# Designing a minibinder against OBP45

A surface that mixes charged side chains, hydrophobic patches and exposed backbone poses a chemical problem: a binder must cover the nonpolar parts without stranding polar groups away from water. The site considered here, on OBP45 from Episyrphus balteatus, is such a surface, built from helices and loops.

Target sequence: MLAALASAANNLQMREDCARELQIKNYQRNTIPEGHLGKCFMKCMYEKNGVYDKENGFNIEKIYNEIKKHHSPRIAEGELLGLVENCVKESNKADDPCERVYRSSVCFDKLD

Starting minibinder, 92 residues: MTKKEIFNEVLEVLGEAADNFIIIPKSGPNPSARLIPDLGFDSNSPVTGMDAKIEDDEKISLKVRKKDEPEPKTFIFENAEELKKFLKKLLS

Co-folded model of the target and the binder:
Amino acid sequence: MLAALASAANNLQMREDCARELQIKNYQRNTIPEGHLGKCFMKCMYEKNGVYDKENGFNIEKIYNEIKKHHSPRIAEGELLGLVENCVKESNKADDPCERVYRSSVCFDKLD
Amino acid sequence: MTKKEIFNEVLEVLGEAADNFIIIPKSGPNPSARLIPDLGFDSNSPVTGMDAKIEDDEKISLKVRKKDEPEPKTFIFENAEELKKFLKKLLS
């Protein structure tokens, strides 16, 4: 219980910080804005979680370990890393880092 | 109420109920929201994701994915208040 409360507080603070850094007006709780600004919000969250940066791209190992904890039972565990790598490969075709992170986040969600 | 007004109420309910998720809204004739879990947190809930949609008949559908269930389940609500009560039970 204490670990879960601490995790929720950190997550809420990261979202508030991202909203502030991106100058999001009327930030609605836990909700990303539509459009490019929301994609950049996702990138900010990924950066604060240590799974993305502009120089090194996606931290595939960290992402895989997070998804492995709760991946869909329809996906064999031996296939999961390859699917994560493919999500990143396809998303890296976008030049815009905000678009890259957003595309990857949508792709990863299909693995849960 | 209009679908837009219903959707705004739904977003408020989702935001208050689902702190472990990021909510990704999508405008359109049938507005929708996808809820994905935050990276970096260990979830205490078996729920791994949700999709909310405002249907053509202005009812609210919620598709719920759970960790150990291979098929998602869809629930229908008449309004945002019914959705709120359901989410409190689901995510408690």
């Amino acid at each position: 219980m204490l670990a879960a409360l601490a995790s929720a507080a950190n997550n809420l603070q990261m979202r508030e910080d991202c909203a502030r850094e991106l100058q999001i007006k009327n930030y609605q709780r836990n909700t990303i804005p539509e459009g490019h600004l929301g994609k950049c919000f996702m990138k900010c969250m990924y950066e604060k979680n240590g799974v993305y940066d502009k120089e090194n791209g996606f931290n595939i190992e960290k992402i895989y370990n997070e998804i492995k904890k709760h991946h869909s039972p329809r996906i064999a565990e031996g296939e999961l890393l390859g699917l994560v790598e493919n999500c990143v490969k396809e998303s890296n075709k976008a030049d815009d880092p905000c678009e890259r992170v957003y595309r990857s986040s949508v792709c990863f969600d299909k693995l849960d | 109420m209009t679908k837009k007004e219903i959707f705004n109420e739904v977003l408020e309910v989702l935001g208050e109920a689902a702190d472990n998720f990021i909510i990704i809204p999508k405008s359109g004739p049938n507005p929708s929201a996808r809820l994905i879990p935050d990276l970096g947190f260990d979830s205490n809930s078996p729920v791994t994701g949700m999709d909310a949609k405002i249907e053509d008949d202005e009812k609210i559908s919620l598709k719920v994915r759970k960790k150990d269930e291979p098929e998602p389940k869809t629930f229908i609500f008449e309004n945002a208040e019914e959705l709120k009560k359901f989410l409190k039970k689901l995510l408690s």

Structures and outcomes are computed, not measured, with each effect reflecting how a model rates the predicted interface. Each candidate is made from, and compared with, the best design so far, called the parent. Replacements always refer to the binder.

## 1. K67E

Binder loop residue K67 grazes target K69, H70, H71 and P73. With glutamate here, predicted affinity decreases sharply. The model finds no reliable binding pose, and such light contacts do not explain why.

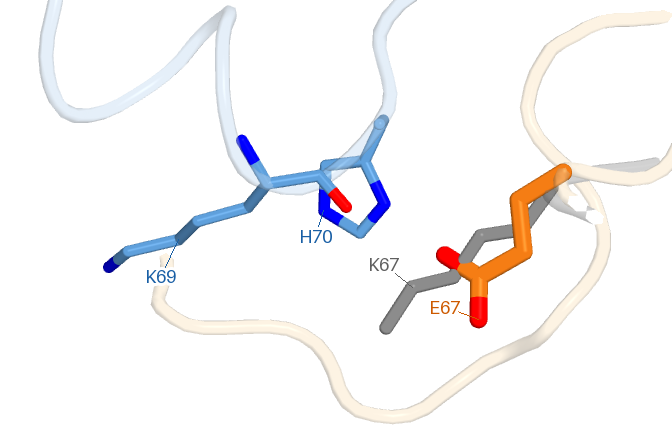
K67E near target K69 and H70, with the old side chain gray, the new one orange and target residues blue. Only one of the repeated predictions is pictured each time, with dashes for its possible hydrogen bonds; the discussion ignores those that don't recur across predictions.

## 2. E12K/D38V

E12, in the binder's first helix, brushes target Q28. Loop residue D38 packs against and hydrogen-bonds to target N11 and forms a salt bridge with target R15.

This candidate is a better predicted binder and becomes the parent, carrying both replacements forward. K12 still only brushes Q28, while V38 and binder I22 now pack against R15. Binder F41 loses its packing with target S7, and binder P70 its backbone hydrogen bond to target R74. Nonpolar contact along the arginine may be worth more than the salt bridge, but neither replacement is tested alone.

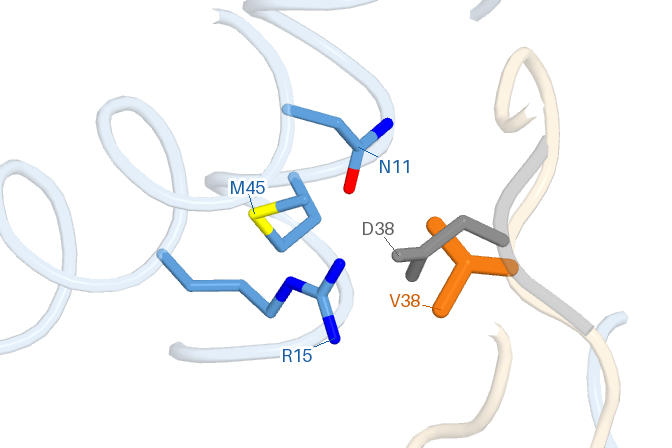
D38V with target N11, R15 and M45.

## 3. F41S/R65L

Binder F41, in a loop, rests on target A8 and N11. R65, in the fourth strand, forms salt bridges with target D109 and D112 and packs against the latter. The candidate is a much poorer predicted binder, with no dependable pose. Losing the ring, the charge or both could be responsible.

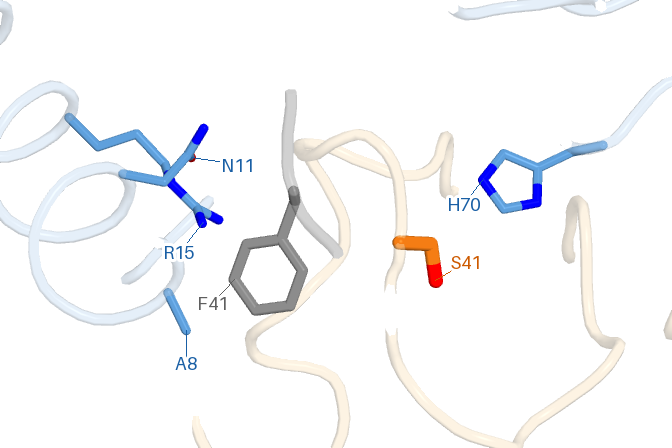
F41S laid onto the parent's pose, with target A8, N11, R15 and H70.

## 4. I22V

I22, in the binder's first strand, lies against target R15. Shortening it by one carbon greatly decreases predicted affinity. V22 only skims target R15, N30, I32 and M42. Binder I24 loses its packing with target Y102, although binder V38 gains contact with target N11. Isoleucine's extra reach probably helps seat this strand.

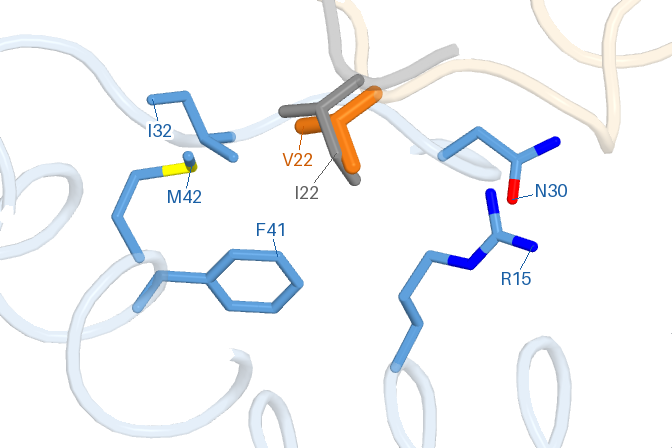
I22V among target R15, N30, I32, F41 and M42.

## 5. I24E/P37V

First-strand I24 packs against target I32 and Y102, while second-strand P37 just reaches target D109. Predicted affinity decreases steeply, and the binder's placement becomes uncertain. A carboxylate on a hydrophobic patch is a plausible cause, though the effect of replacing proline cannot be separated.

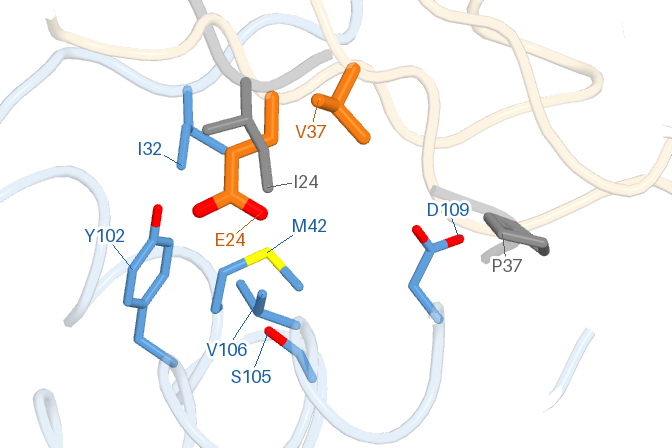
I24E/P37V laid onto the parent's pose, with target I32, M42, Y102, S105, V106 and D109.

## 6. R34T/F41E

R34, in the binder's second strand, lightly contacts target V106 and D109, and binder F41 covers target A8 and N11. The result is a far poorer predicted binder that the model cannot place reliably. Glutamate may be a poor substitute for the ring's packing surface, but R34T could also contribute.

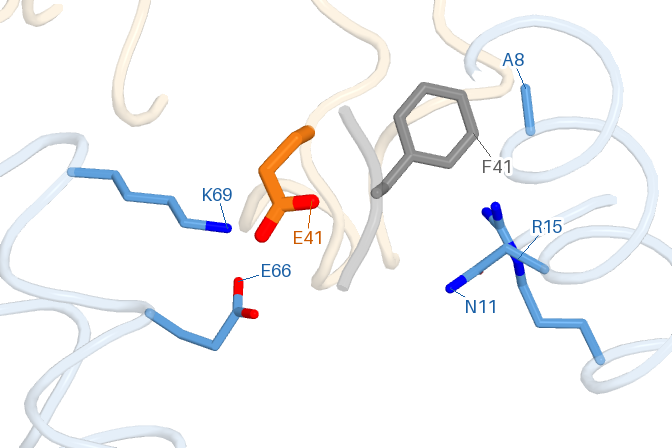
F41E laid onto the parent's pose, with target A8, N11, R15, E66 and K69.

## 7. G40T/R65H

The backbone of binder loop residue G40 hydrogen-bonds to target E66, and R65 pairs with target D109 and D112. Predicted affinity decreases greatly, leaving no trustworthy pose. Threonine restricts the backbone more than glycine, and histidine is mostly uncharged at neutral pH. Either change could matter.

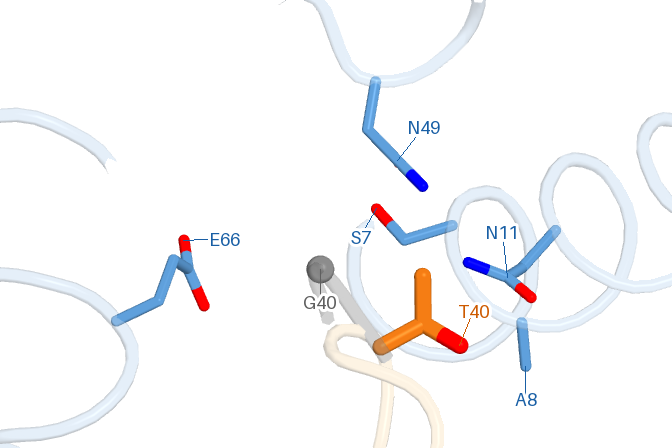
G40T laid onto the parent's pose, with target S7, A8, N11, N49 and E66.

## 8. L11F/I24V

L11, in the first helix, grazes target Q28, while I24 sits against target I32 and Y102. This candidate is a much poorer predicted binder, and its pose is unresolved. Added bulk on the helix or lost reach on the strand might disturb the fit.

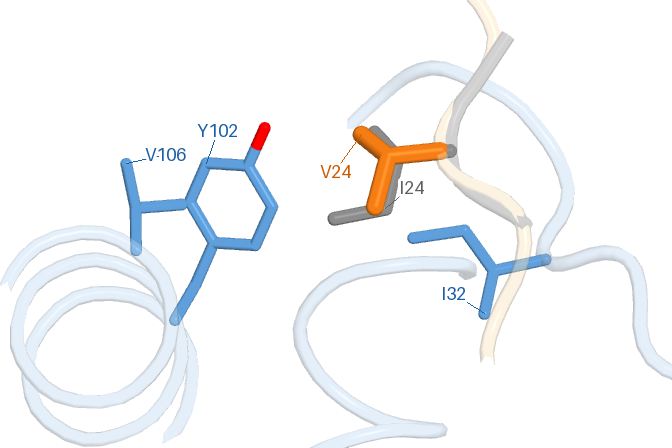
I24V laid onto the parent's pose, with target I32, Y102 and V106.

## 9. F41Q

Binder F41, which packs against target A8 and N11, is now replaced alone. Glutamine brings a large decrease in predicted affinity. No reliable pose emerges, suggesting that a flexible polar side chain cannot stand in for the ring.

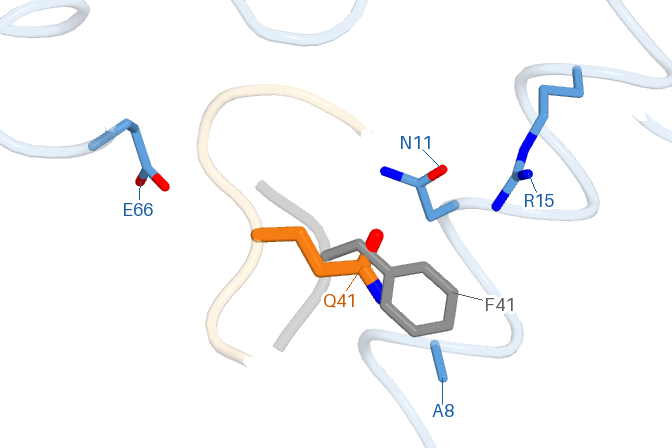
F41Q laid onto the parent's pose, with target A8, N11, R15 and E66.

## 10. F41L

Leucine puts an aliphatic side chain where binder F41 meets target A8 and N11. The candidate is a far poorer predicted binder, again without a settled pose. Hydrophobicity alone appears insufficient, so the ring's size or flat face probably matters.

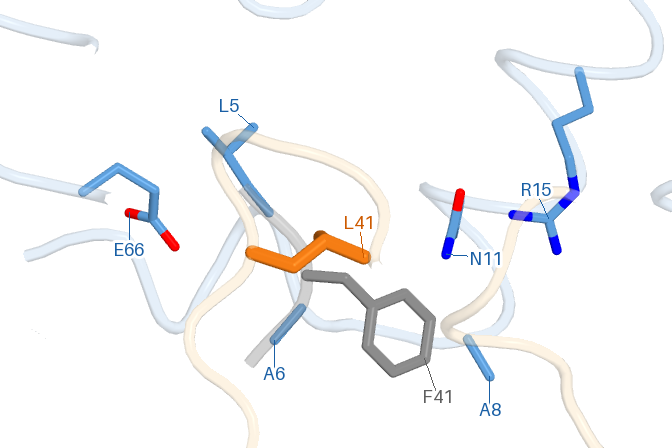
F41L with target L5, A6, A8, N11, R15 and E66.

## 11. R65N

Binder R65, the salt-bridge partner of target D109 and D112, becomes a short neutral amide. Predicted affinity decreases sharply. N65 makes no lasting contact with the target, and binder I24 loses its packing against target Y102. This acidic patch seems to call for arginine's charge, its length or both.

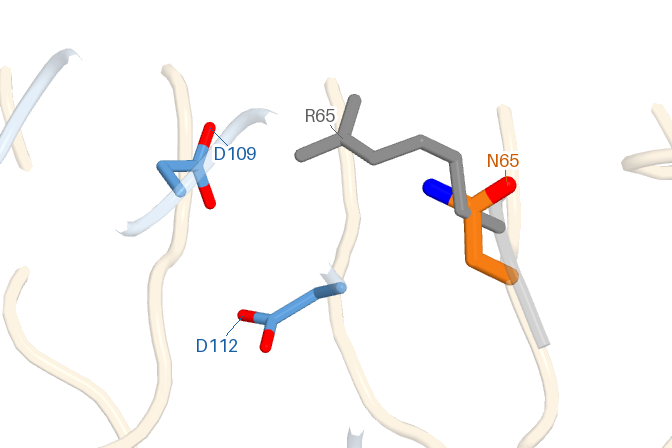
R65N with target D109 and D112.

## 12. I24L

Binder I24, in contact with target I32 and Y102, is exchanged for its isomer. The candidate is a poorer predicted binder. L24 keeps the packing against I32 but not Y102. Since size is unchanged, the position of the branch likely affects the fit.

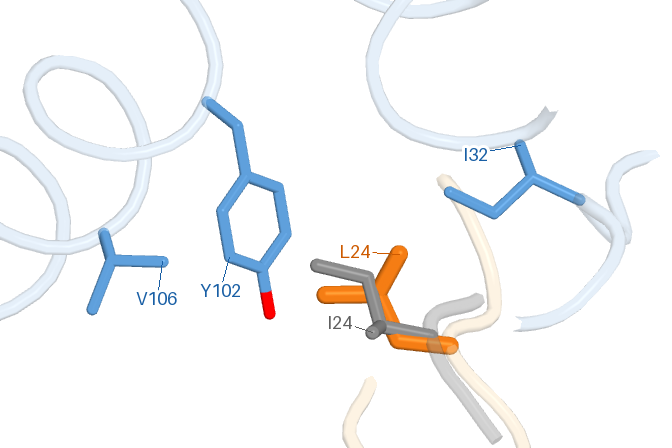
I24L with target I32, Y102 and V106.

## 13. F41P

Proline replaces the binder ring that lies over target A8 and N11. Predicted affinity decreases greatly, and the binding pose is uncertain. Proline may distort the loop, but loss of the aromatic ring is common to every replacement tried here.

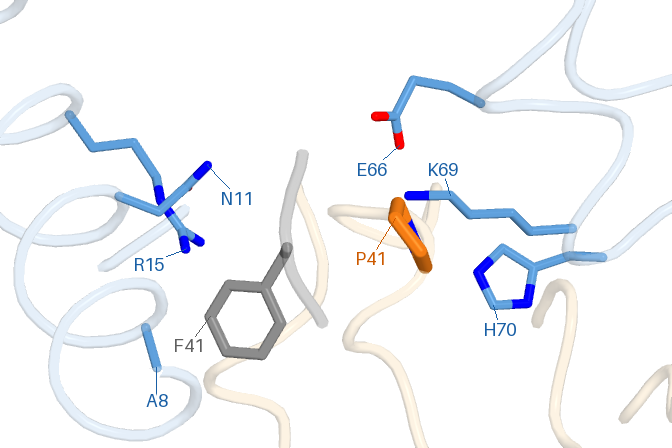
F41P laid onto the parent's pose, with target A8, N11, R15, E66, K69 and H70.

## 14. I24L/R34K

In the parent, I24 packs against target I32 and Y102, and R34 skims target V106 and D109. Together these replacements give a much poorer predicted binder. L24 again retains only I32, while K34 forms a salt bridge with D109 and binder V38 gains packing against target N11.

The decrease exceeds that of I24L alone, so R34K appears harmful in this background. The contacts do not explain this, and they show that a new salt bridge need not improve a design.

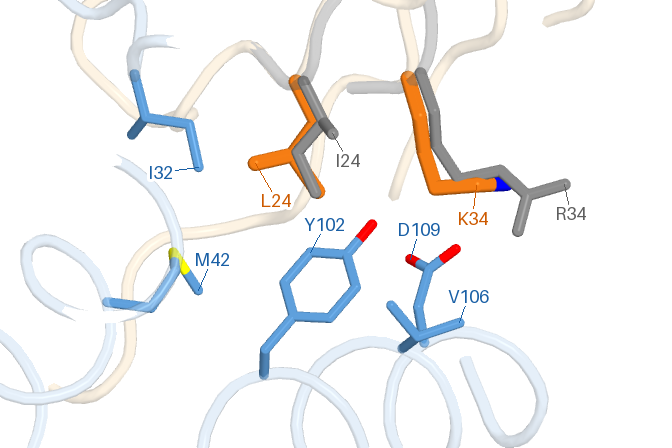
I24L/R34K with target I32, M42, Y102, V106 and D109.

## 15. G15Y/G40Y

Both binder glycines make backbone hydrogen bonds, first-helix G15 with target R29 and N30, and loop residue G40 with target E66. With tyrosines there, predicted affinity decreases steeply and no convincing pose remains. Bulky rings may prevent close backbone approach at either site.

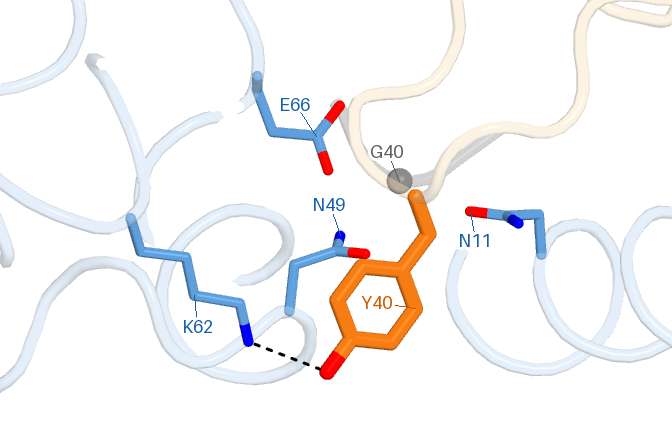
G40Y with target N11, N49, K62 and E66.

## 16. G15W

Here only G15 changes, where the binder's helix hydrogen-bonds to target R29 and N30. The tryptophan candidate is a far poorer predicted binder and cannot be placed with confidence. The helix probably lies too close to this target loop to admit a large side chain.

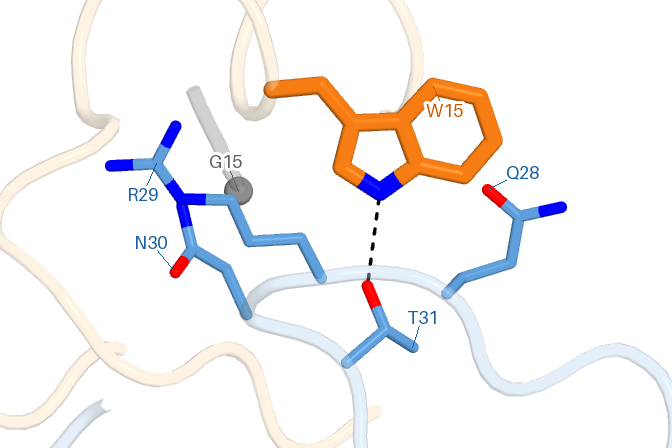
G15W with target Q28, R29, N30 and T31.

## 17. P37K

P37, in the binder's second strand, makes marginal contact with target D109. With lysine, predicted affinity increases, and the replacement is kept. K37 lightly contacts target H70, D109 and D112 without forming a salt bridge. Longer-range attraction to the aspartates or a less constrained strand may help, but these slight contacts do not settle the reason.

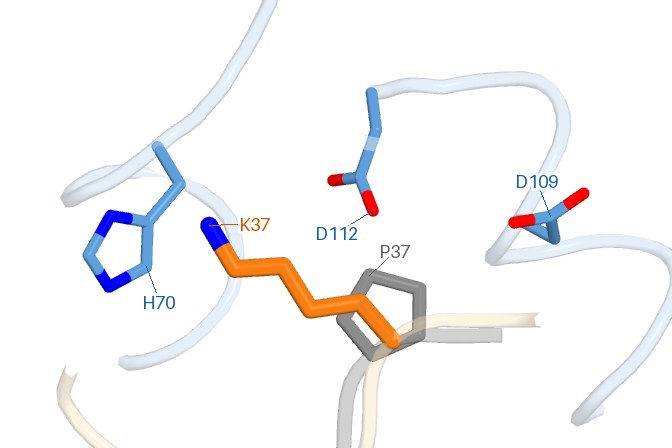
P37K with target H70, D109 and D112.

## The resulting design

The best design overall is candidate 17, which carries E12K/P37K/D38V. It is a much better predicted binder than the starting design, and its interface is modelled with confidence.

Final sequence: MTKKEIFNEVLKVLGEAADNFIIIPKSGPNPSARLIKVLGFDSNSPVTGMDAKIEDDEKISLKVRKKDEPEPKTFIFENAEELKKFLKKLLS

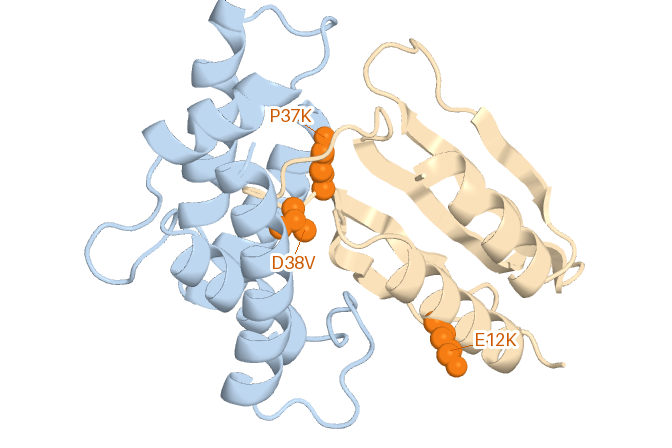
The final complex, with the target pale blue, the binder pale orange and side chains that differ from the start as orange spheres.

## What this target wants from a binder

The predictions favor a close fit to the target loop from Q28 to E34. Binder G15 hydrogen-bonds there through its backbone, and binder I23 pairs with the backbone of target N30 and I32. Binder D19 forms a salt bridge with target R29, although neither D19 nor I23 is tested by replacement.

For packing, the predictions favor specific shapes on the binder: isoleucine at 22 against target R15 and M42, isoleucine at 24 against target I32, and phenylalanine at 41 against target A8 and N11. Packing between I24 and target Y102 is absent from the final model, so that contact appears dispensable.

Near target D109 and D112, they favor arginine at binder position 65 and lysine at 37. Valine at 38, against target R15, is favored in combination with lysine at 12.

The changes to avoid, by these predictions, are bulk at binder position 15, loss of the ring at 41, a short neutral side chain at 65, and even the conservative replacements I22V and I24L.